Engineer: A tryptophan sits on a strand in the binding site of our target, UPF0250 protein ARC20_12180. The binder is a nanobody, numbered sequentially rather than by an antibody scheme.

The target is: MEIKSDNPDHGFQFPGTFELSAMGTADKGLETELPRLLTDSGVEVLEERISWRHSSNGKYVSVRIGFRAESREQYDAAHAALRDHPEVKWTL

The starting binder is: EVQLVESGGGLVQPGRSLTLSCAASGFTLGINQPGWYRQAPGKQRELVAAIIGRIYLYADSVKGRFTISRDNAKNSIYLQMNSLRPEDTALYYCAAYDPIEGKSYWGQGTQVTVSS

Predicted complex (target, then binder):
Amino acid sequence: MEIKSDNPDHGFQFPGTFELSAMGTADKGLETELPRLLTDSGVEVLEERISWRHSSNGKYVSVRIGFRAESREQYDAAHAALRDHPEVKWTL
Amino acid sequence: EVQLVESGGGLVQPGRSLTLSCAASGFTLGINQPGWYRQAPGKQRELVAAIIGRIYLYADSVKGRFTISRDNAKNSIYLQMNSLRPEDTALYYCAAYDPIEGKSYWGQGTQVTVSS
Repeated sequence: MEIKSDNPDHGFQFPGTFELSAMGTADKGLETELPRLLTDSGVEVLEERISWRHSSNGKYVSVRIGFRAESREQYDAAHAALRDHPEVKWTL
Repeated sequence: EVQLVESGGGLVQPGRSLTLSCAASGFTLGINQPGWYRQAPGKQRELVAAIIGRIYLYADSVKGRFTISRDNAKNSIYLQMNSLRPEDTALYYCAAYDPIEGKSYWGQGTQVTVSS
């Protein structure tokens, strides 16, 4: 698991800004559904930190989402929401 | 039954503007998570813009030039496209996703061609 924070000297520091990435099946709407799942999990999704890229063969899409979390529990819920989605193959 | 019908496509010169409209019918709860996708010849369909709750989502290639909007009273979804470029040439699809039904609904597409 890779956790990105704007305070690199402290690891997990809450509240903070983090990023999760998920890769899953293309053409399944993950670009819109994954940001919605994070919002539903209680974190504050940062719309300027949402991006996506298709794999070279077009079979997969990687969605990168920046968000604020108030606690480790919020962070873990956001990660689980992405990881447990049936069309998501990996999370980072 | 749900239908989404796009209109407003056409041939335009680079730098000009075009507004796409999408008429939605059969939605009893209004339009949910409206989106516009596009597919250029030989390329995969890509998300152009969407509204997710309060979040407005745009592909990097169209930020600052395109604006998605929705009018639930008219059951319509719009895409305002300004400063059009040849690389915006594509078949544009209106879409809506209903997470309660677990279904995406798509239109037939409207062609936008940006050429001198």

How do they meet?

Analyst: All structures and binding outcomes here are computational estimates, and none has been measured. That tryptophan, target W52, lies against binder L47 and L57. In the binder's CDR2 loop, L57 also touches target I50, I55 covers target V45 and E47, and I52 rests on the target helix at T32 and R36.

Engineer: Trial 1 combines Q33->N, I55->V and K103->D. Binder Q33 hydrogen-bonds to target R36, I55 touches target V45 and E47, and K103 has no steady partner. Is this variant predicted to bind better?

Analyst: No, far worse, with no reliable pose. Shortening two contacting side chains may loosen the fit, but the changes cannot be separated.

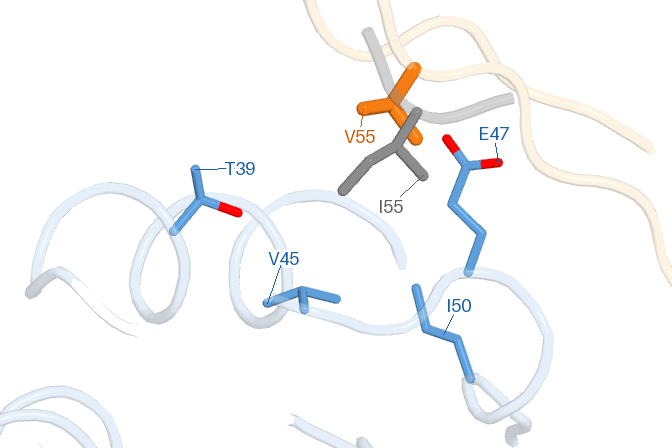
Binder I55->V near target T39, V45, E47 and I50, with the old side chain gray, the new one orange and target residues blue. These views use one predicted model apiece and draw its polar contacts as dashes; the description keeps to bonds found in a majority of the models.

Engineer: Trial 2 is Y58->V in CDR2, where the tyrosine grazes target W52. Does it make a better binder?

Analyst: Yes, it is predicted to, and this becomes the parent sequence. Valine also grazes W52, while binder Q44 loses its contact with target H54. The contacts do not explain the gain.

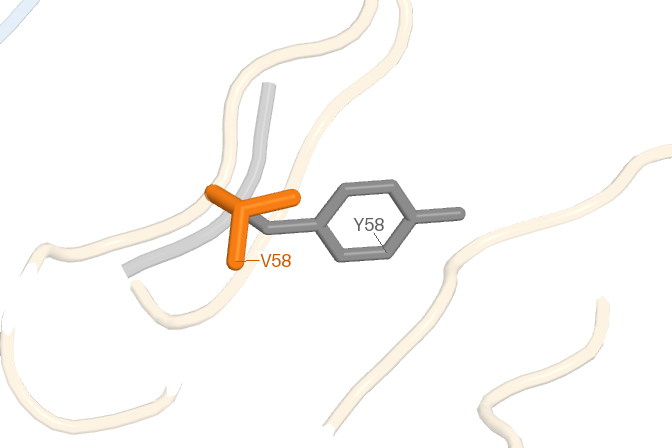
Binder Y58->V, with no target residue close enough to draw.

Engineer: Trial 3 is Y56->G. The backbone of binder Y56 hydrogen-bonds to target E47. How would you characterise the impact on the bound state?

Analyst: It is predicted to be greatly destabilised, with no dependable pose. Glycine could make the same backbone bond, but its flexibility may leave CDR2 less ready to do so.

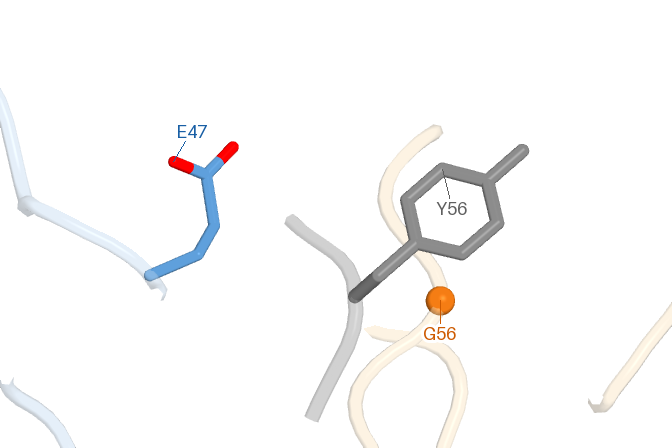
Binder Y56->G beside target E47.

Engineer: Trial 4 brings I52->L, I55->R and Y56->V. Binder I52 rests on target T32 and R36, I55 on target V45 and E47, and Y56 has that backbone bond. Is better binding expected?

Analyst: No, much worse, and the binder cannot be placed confidently. Arginine might pair with target E47, but disturbing both isoleucines could cost more in nonpolar packing.

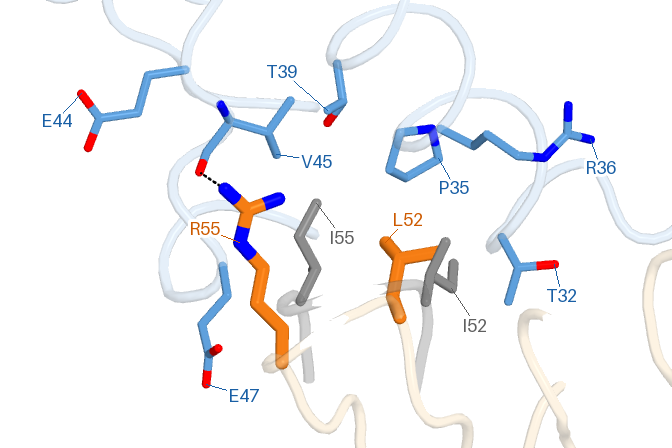
Binder I55->R and I52->L with target T32, P35, R36, T39, V45 and E47.

Engineer: Trial 5 is A59->W. Binder A59 sits against target W52. Does this improve the binder?

Analyst: No, predicted binding is far worse, and no clear pose emerges. A space that suits a methyl group probably cannot take an indole ring.

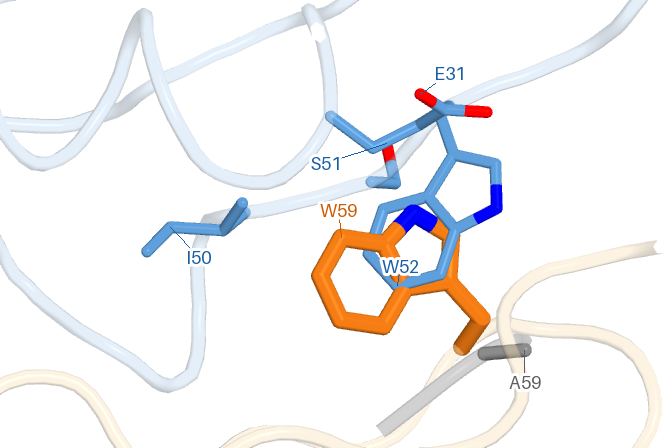
Binder A59->W laid onto the earlier pose, near target E31, I50, S51 and W52.

Engineer: Trial 6 is G102->K, at a CDR3 position with no consistent target contact. What happens to the bound state?

Analyst: Its predicted stability is about the same, so the parent sequence stays. Lysine finds no steady partner either, which may be why it is tolerated.

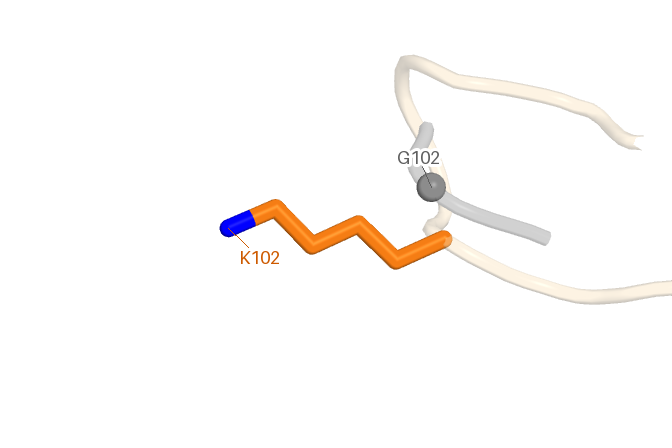
Binder G102->K, with no target residue near enough to show.

Engineer: Trial 7 combines Q33->D, Y56->N and L57->Q. Binder Q33 now brushes target T32 and R36, Y56 bonds through its backbone to target E47, and L57 lies against target T32, I50 and W52. Is this predicted to be the better binder?

Analyst: No, it is predicted far worse, without a trustworthy pose. A polar amide facing target I50 and W52 is a plausible cause, though the other changes may contribute.

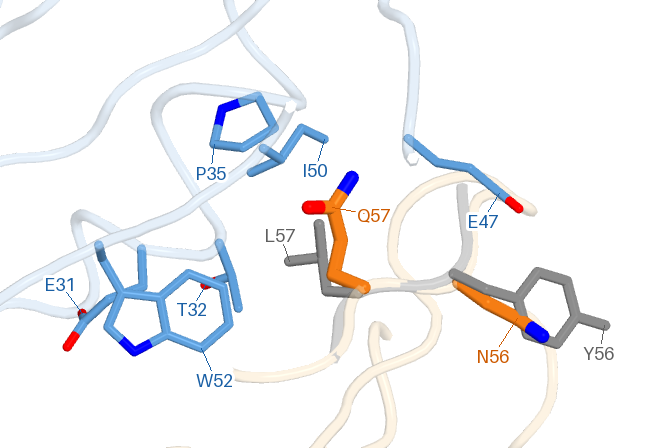
Binder L57->Q and Y56->N laid onto the earlier pose, near target T32, E47, I50 and W52.

Engineer: Trial 8 is Q33->T, Y56->P and V58->Y. Binder Q33 lightly touches target T32 and R36, Y56 has its backbone bond to target E47, and V58 grazes target W52. Do these make a better binder?

Analyst: No, a much worse one in the predictions. Binder T33 settles against target T32, and P56 touches target E47 without the hydrogen bond. Binder L57 trades target T32 for P35, and A59 leaves target W52. Proline has no backbone NH to donate, which may explain part of the loss.

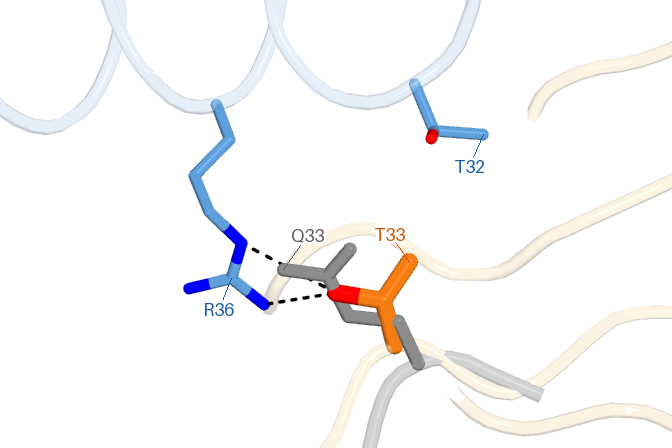
Binder Q33->T beside target T32 and R36.

Engineer: Trial 9 is L57->D, replacing the leucine against target T32, I50 and W52. How does the bound state respond?

Analyst: It is strongly destabilised in the model, leaving no reliable pose. Burying a carboxylate against isoleucine and tryptophan would strip away its water with no countercharge to compensate.

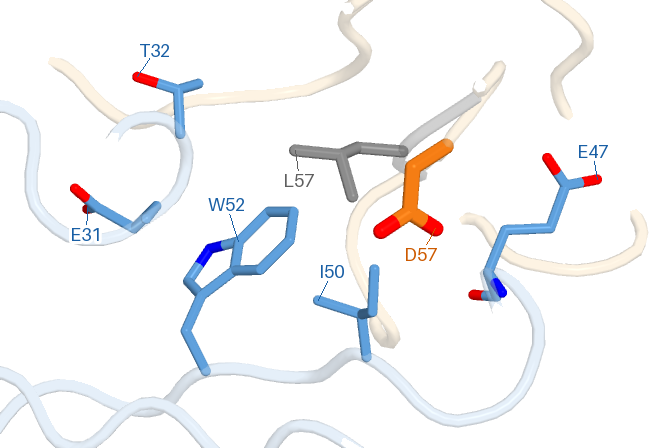
Binder L57->D laid onto the earlier pose, among target E31, T32, E47, I50 and W52.

Engineer: Trial 10 joins I55->Y, V58->Y and P99->D. Binder I55 covers target V45 and E47, V58 skims target W52, and P99 has no steady contact. Is this variant predicted to bind better?

Analyst: No, far worse, and its placement is uncertain. It undoes the favourable change of trial 2, and tyrosine may also be too bulky at binder position 55.

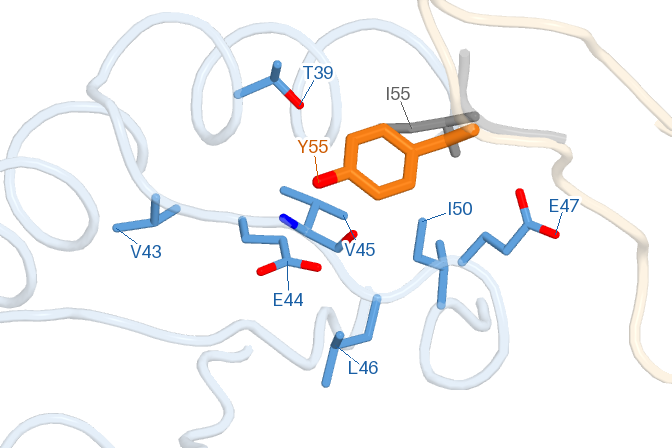
Binder I55->Y laid onto the earlier pose, near target T39, V45, E47 and I50.

Engineer: Trial 11 is A59->Y, again at the alanine against target W52. Does it make a better binder?

Analyst: No, predicted binding is far weaker. Tyrosine still lies against W52, so the contacts alone do not explain it. Together with the tryptophan result, it suggests that large rings fit poorly here.

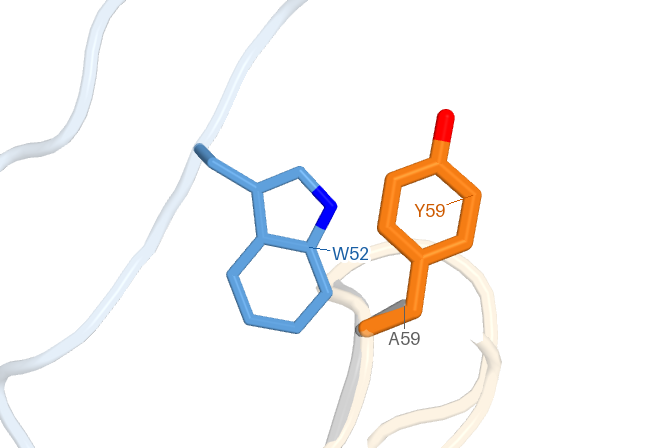
Binder A59->Y beside target W52.

Engineer: Trial 12 combines Y56->R, V58->I and P99->A. Binder Y56 makes the backbone bond to target E47, V58 brushes target W52, and P99 lacks a regular partner. What is the impact on the bound state?

Analyst: It is predicted to be stabilised, and all three changes enter the parent sequence. Binder R56 keeps the backbone bond, I58 lightly touches target I50 and W52, and A99 has no steady contact. A positive charge near target E47 might help, but no salt bridge appears and no single change can take the credit.

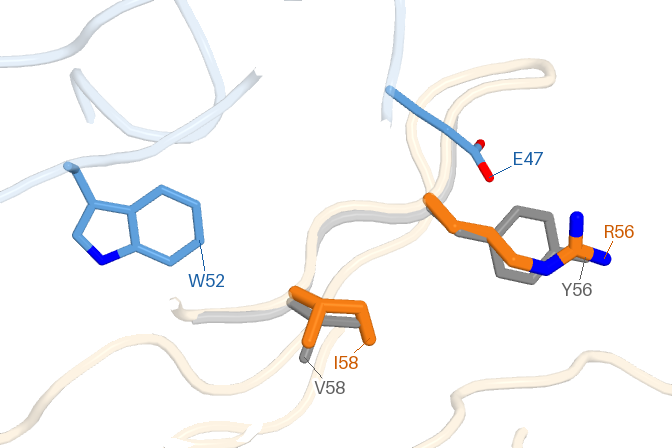
Binder Y56->R and V58->I with target E47 and W52.

Engineer: Trial 13 is I55->T, I58->L and A59->V. Binder I55 rests on target V45 and E47, I58 grazes target I50 and W52, and A59 meets that tryptophan too. Is better binding predicted?

Analyst: No, far worse, with no convincing pose. Threonine offers less nonpolar surface and valine may crowd the tryptophan, though neither effect is isolated.

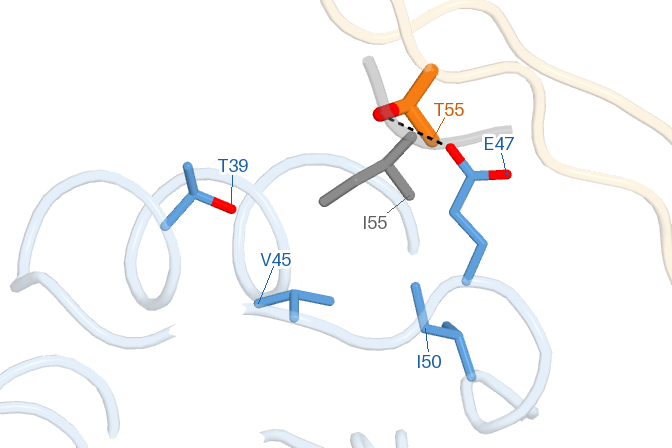
Binder I55->T near target T39, V45, E47 and I50.

Engineer: Trial 14 is Q33->N alone. In the parent sequence, this CDR1 glutamine only just reaches target R36. Does the change improve the binder?

Analyst: No, it is predicted to make it worse. Asparagine keeps the same faint contact, so the cause is unclear. Its shorter reach may limit hydrogen bonding to the helix.

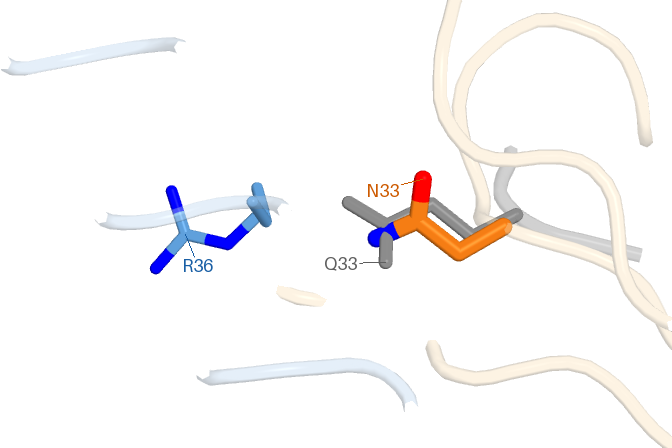
Binder Q33->N beside target R36.

Engineer: Trial 15 combines Q33->N, I52->F and R56->T. Binder Q33 grazes target R36, I52 lies on target T32 and R36, and R56 holds the backbone bond to target E47. How does the bound state fare?

Analyst: It is predicted to be severely destabilised, and the pose is unresolved. Q33->N is already unfavourable alone, and phenylalanine may additionally crowd the helix.

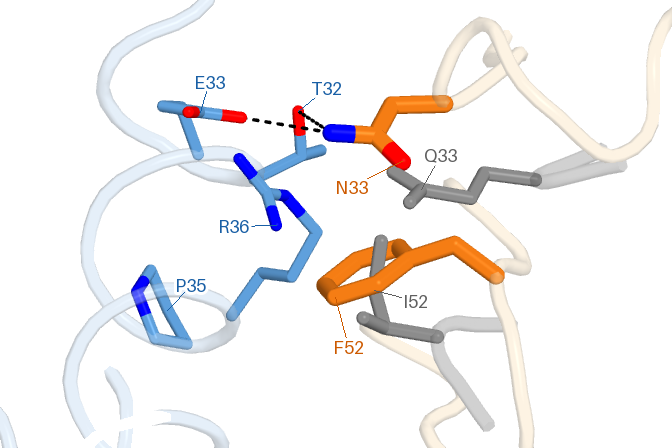
Binder I52->F and Q33->N with target T32, E33, P35 and R36.

Engineer: Trial 16 is Q33->N, P34->M and Y97->M. Binder Q33 skims target R36, while P34 and Y97 have no consistent target contact. Is this variant expected to bind better?

Analyst: No, much worse, with no dependable pose. The old contacts do not account for so large a drop. Perhaps the proline or tyrosine supports the shape of the binder's loops.

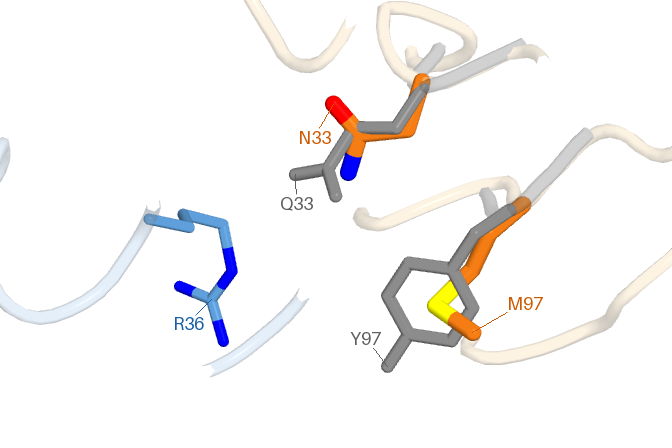
Binder Y97->M and Q33->N laid onto the earlier pose, with target R36.

Engineer: Trial 17 is A50->N. Binder A50 makes glancing contact with target T32. Does this give a better binder?

Analyst: No, a far worse one by prediction, and it cannot be positioned reliably. There may be too little room for a larger, polar side chain.

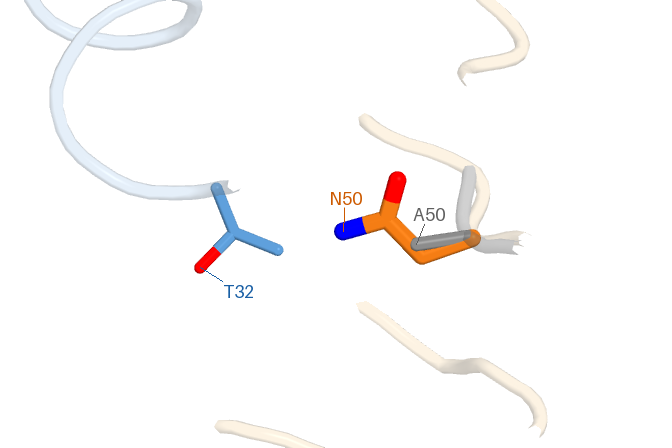
Binder A50->N laid onto the earlier pose, beside target T32.

Engineer: Trial 18 is S104->Q, at a CDR3 serine with no steady target contact. How would you characterise its impact on the bound state?

Analyst: The bound state is predicted to be greatly stabilised, and the change joins the parent sequence. Binder Q104 lies against target K28. Binder Q33 now presses on target T32 and hydrogen-bonds to it and to the backbone of target E33. Meanwhile, binder L57 loses target T32, A59 loses target W52, and K63 loses a hydrogen bond to the backbone of target I50. The longer side chain probably reaches the target loop and shifts how the binder sits on the helix.

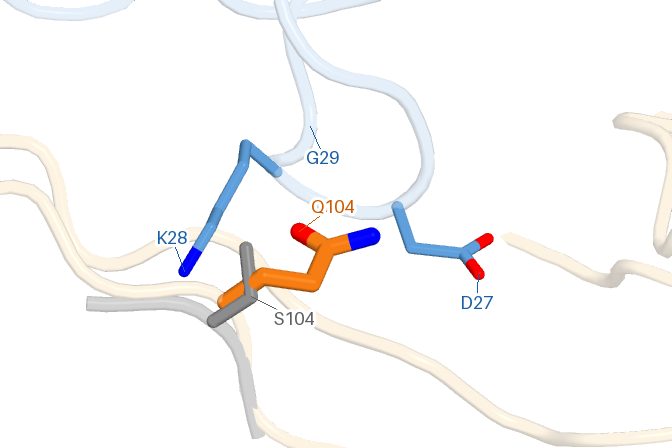
Binder S104->Q near target D27, K28 and G29, with the old binder laid onto the new pose.

Engineer: Which design is best overall?

Analyst: The one from trial 18, carrying Y56->R, Y58->I, P99->A and S104->Q relative to the start. It is predicted to bind far better than the start, with a confidently modelled interface.

Its sequence is: EVQLVESGGGLVQPGRSLTLSCAASGFTLGINQPGWYRQAPGKQRELVAAIIGRIRLIADSVKGRFTISRDNAKNSIYLQMNSLRPEDTALYYCAAYDAIEGKQYWGQGTQVTVSS

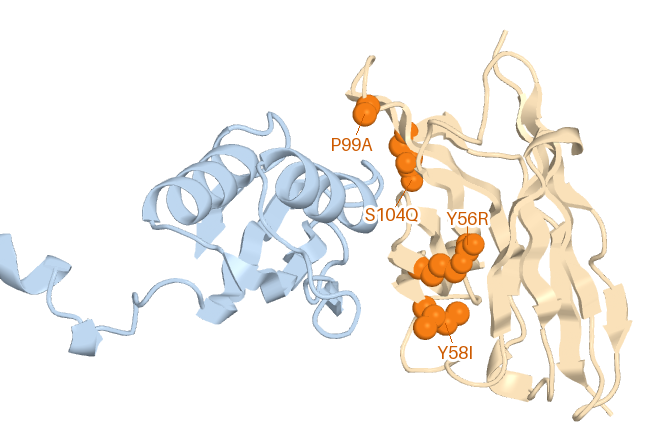
The whole final complex, with the target pale blue, the binder pale orange and side chains that differ from the start as orange spheres.

Engineer: What does this target want from a binder?

Analyst: The predictions favour aliphatic side chains in CDR2: I52 on target T32, P35 and R36, I55 on target V45 and E47, and L57 on target I50 and W52. Of these, only L57 is changed in isolation. Binder position 56 offers its backbone to target E47, with either arginine or tyrosine. At binder position 58, valine outperforms tyrosine, and isoleucine is accommodated.

They also favour glutamine's reach at binder position 33, towards target T32 and E33, and at 104, towards target K28. Nearby, binder Y97 covers target K28, G29 and E33. The framework contributes too, though no trial varies its contacts: Y37 hydrogen-bonds to target E31, R45 forms a salt bridge with target D27, and L47 rests on target E31 and W52.

The predictions argue against aspartate at binder position 57, large rings at 59, asparagine at 33 or 50, and glycine or, less certainly, proline at 56.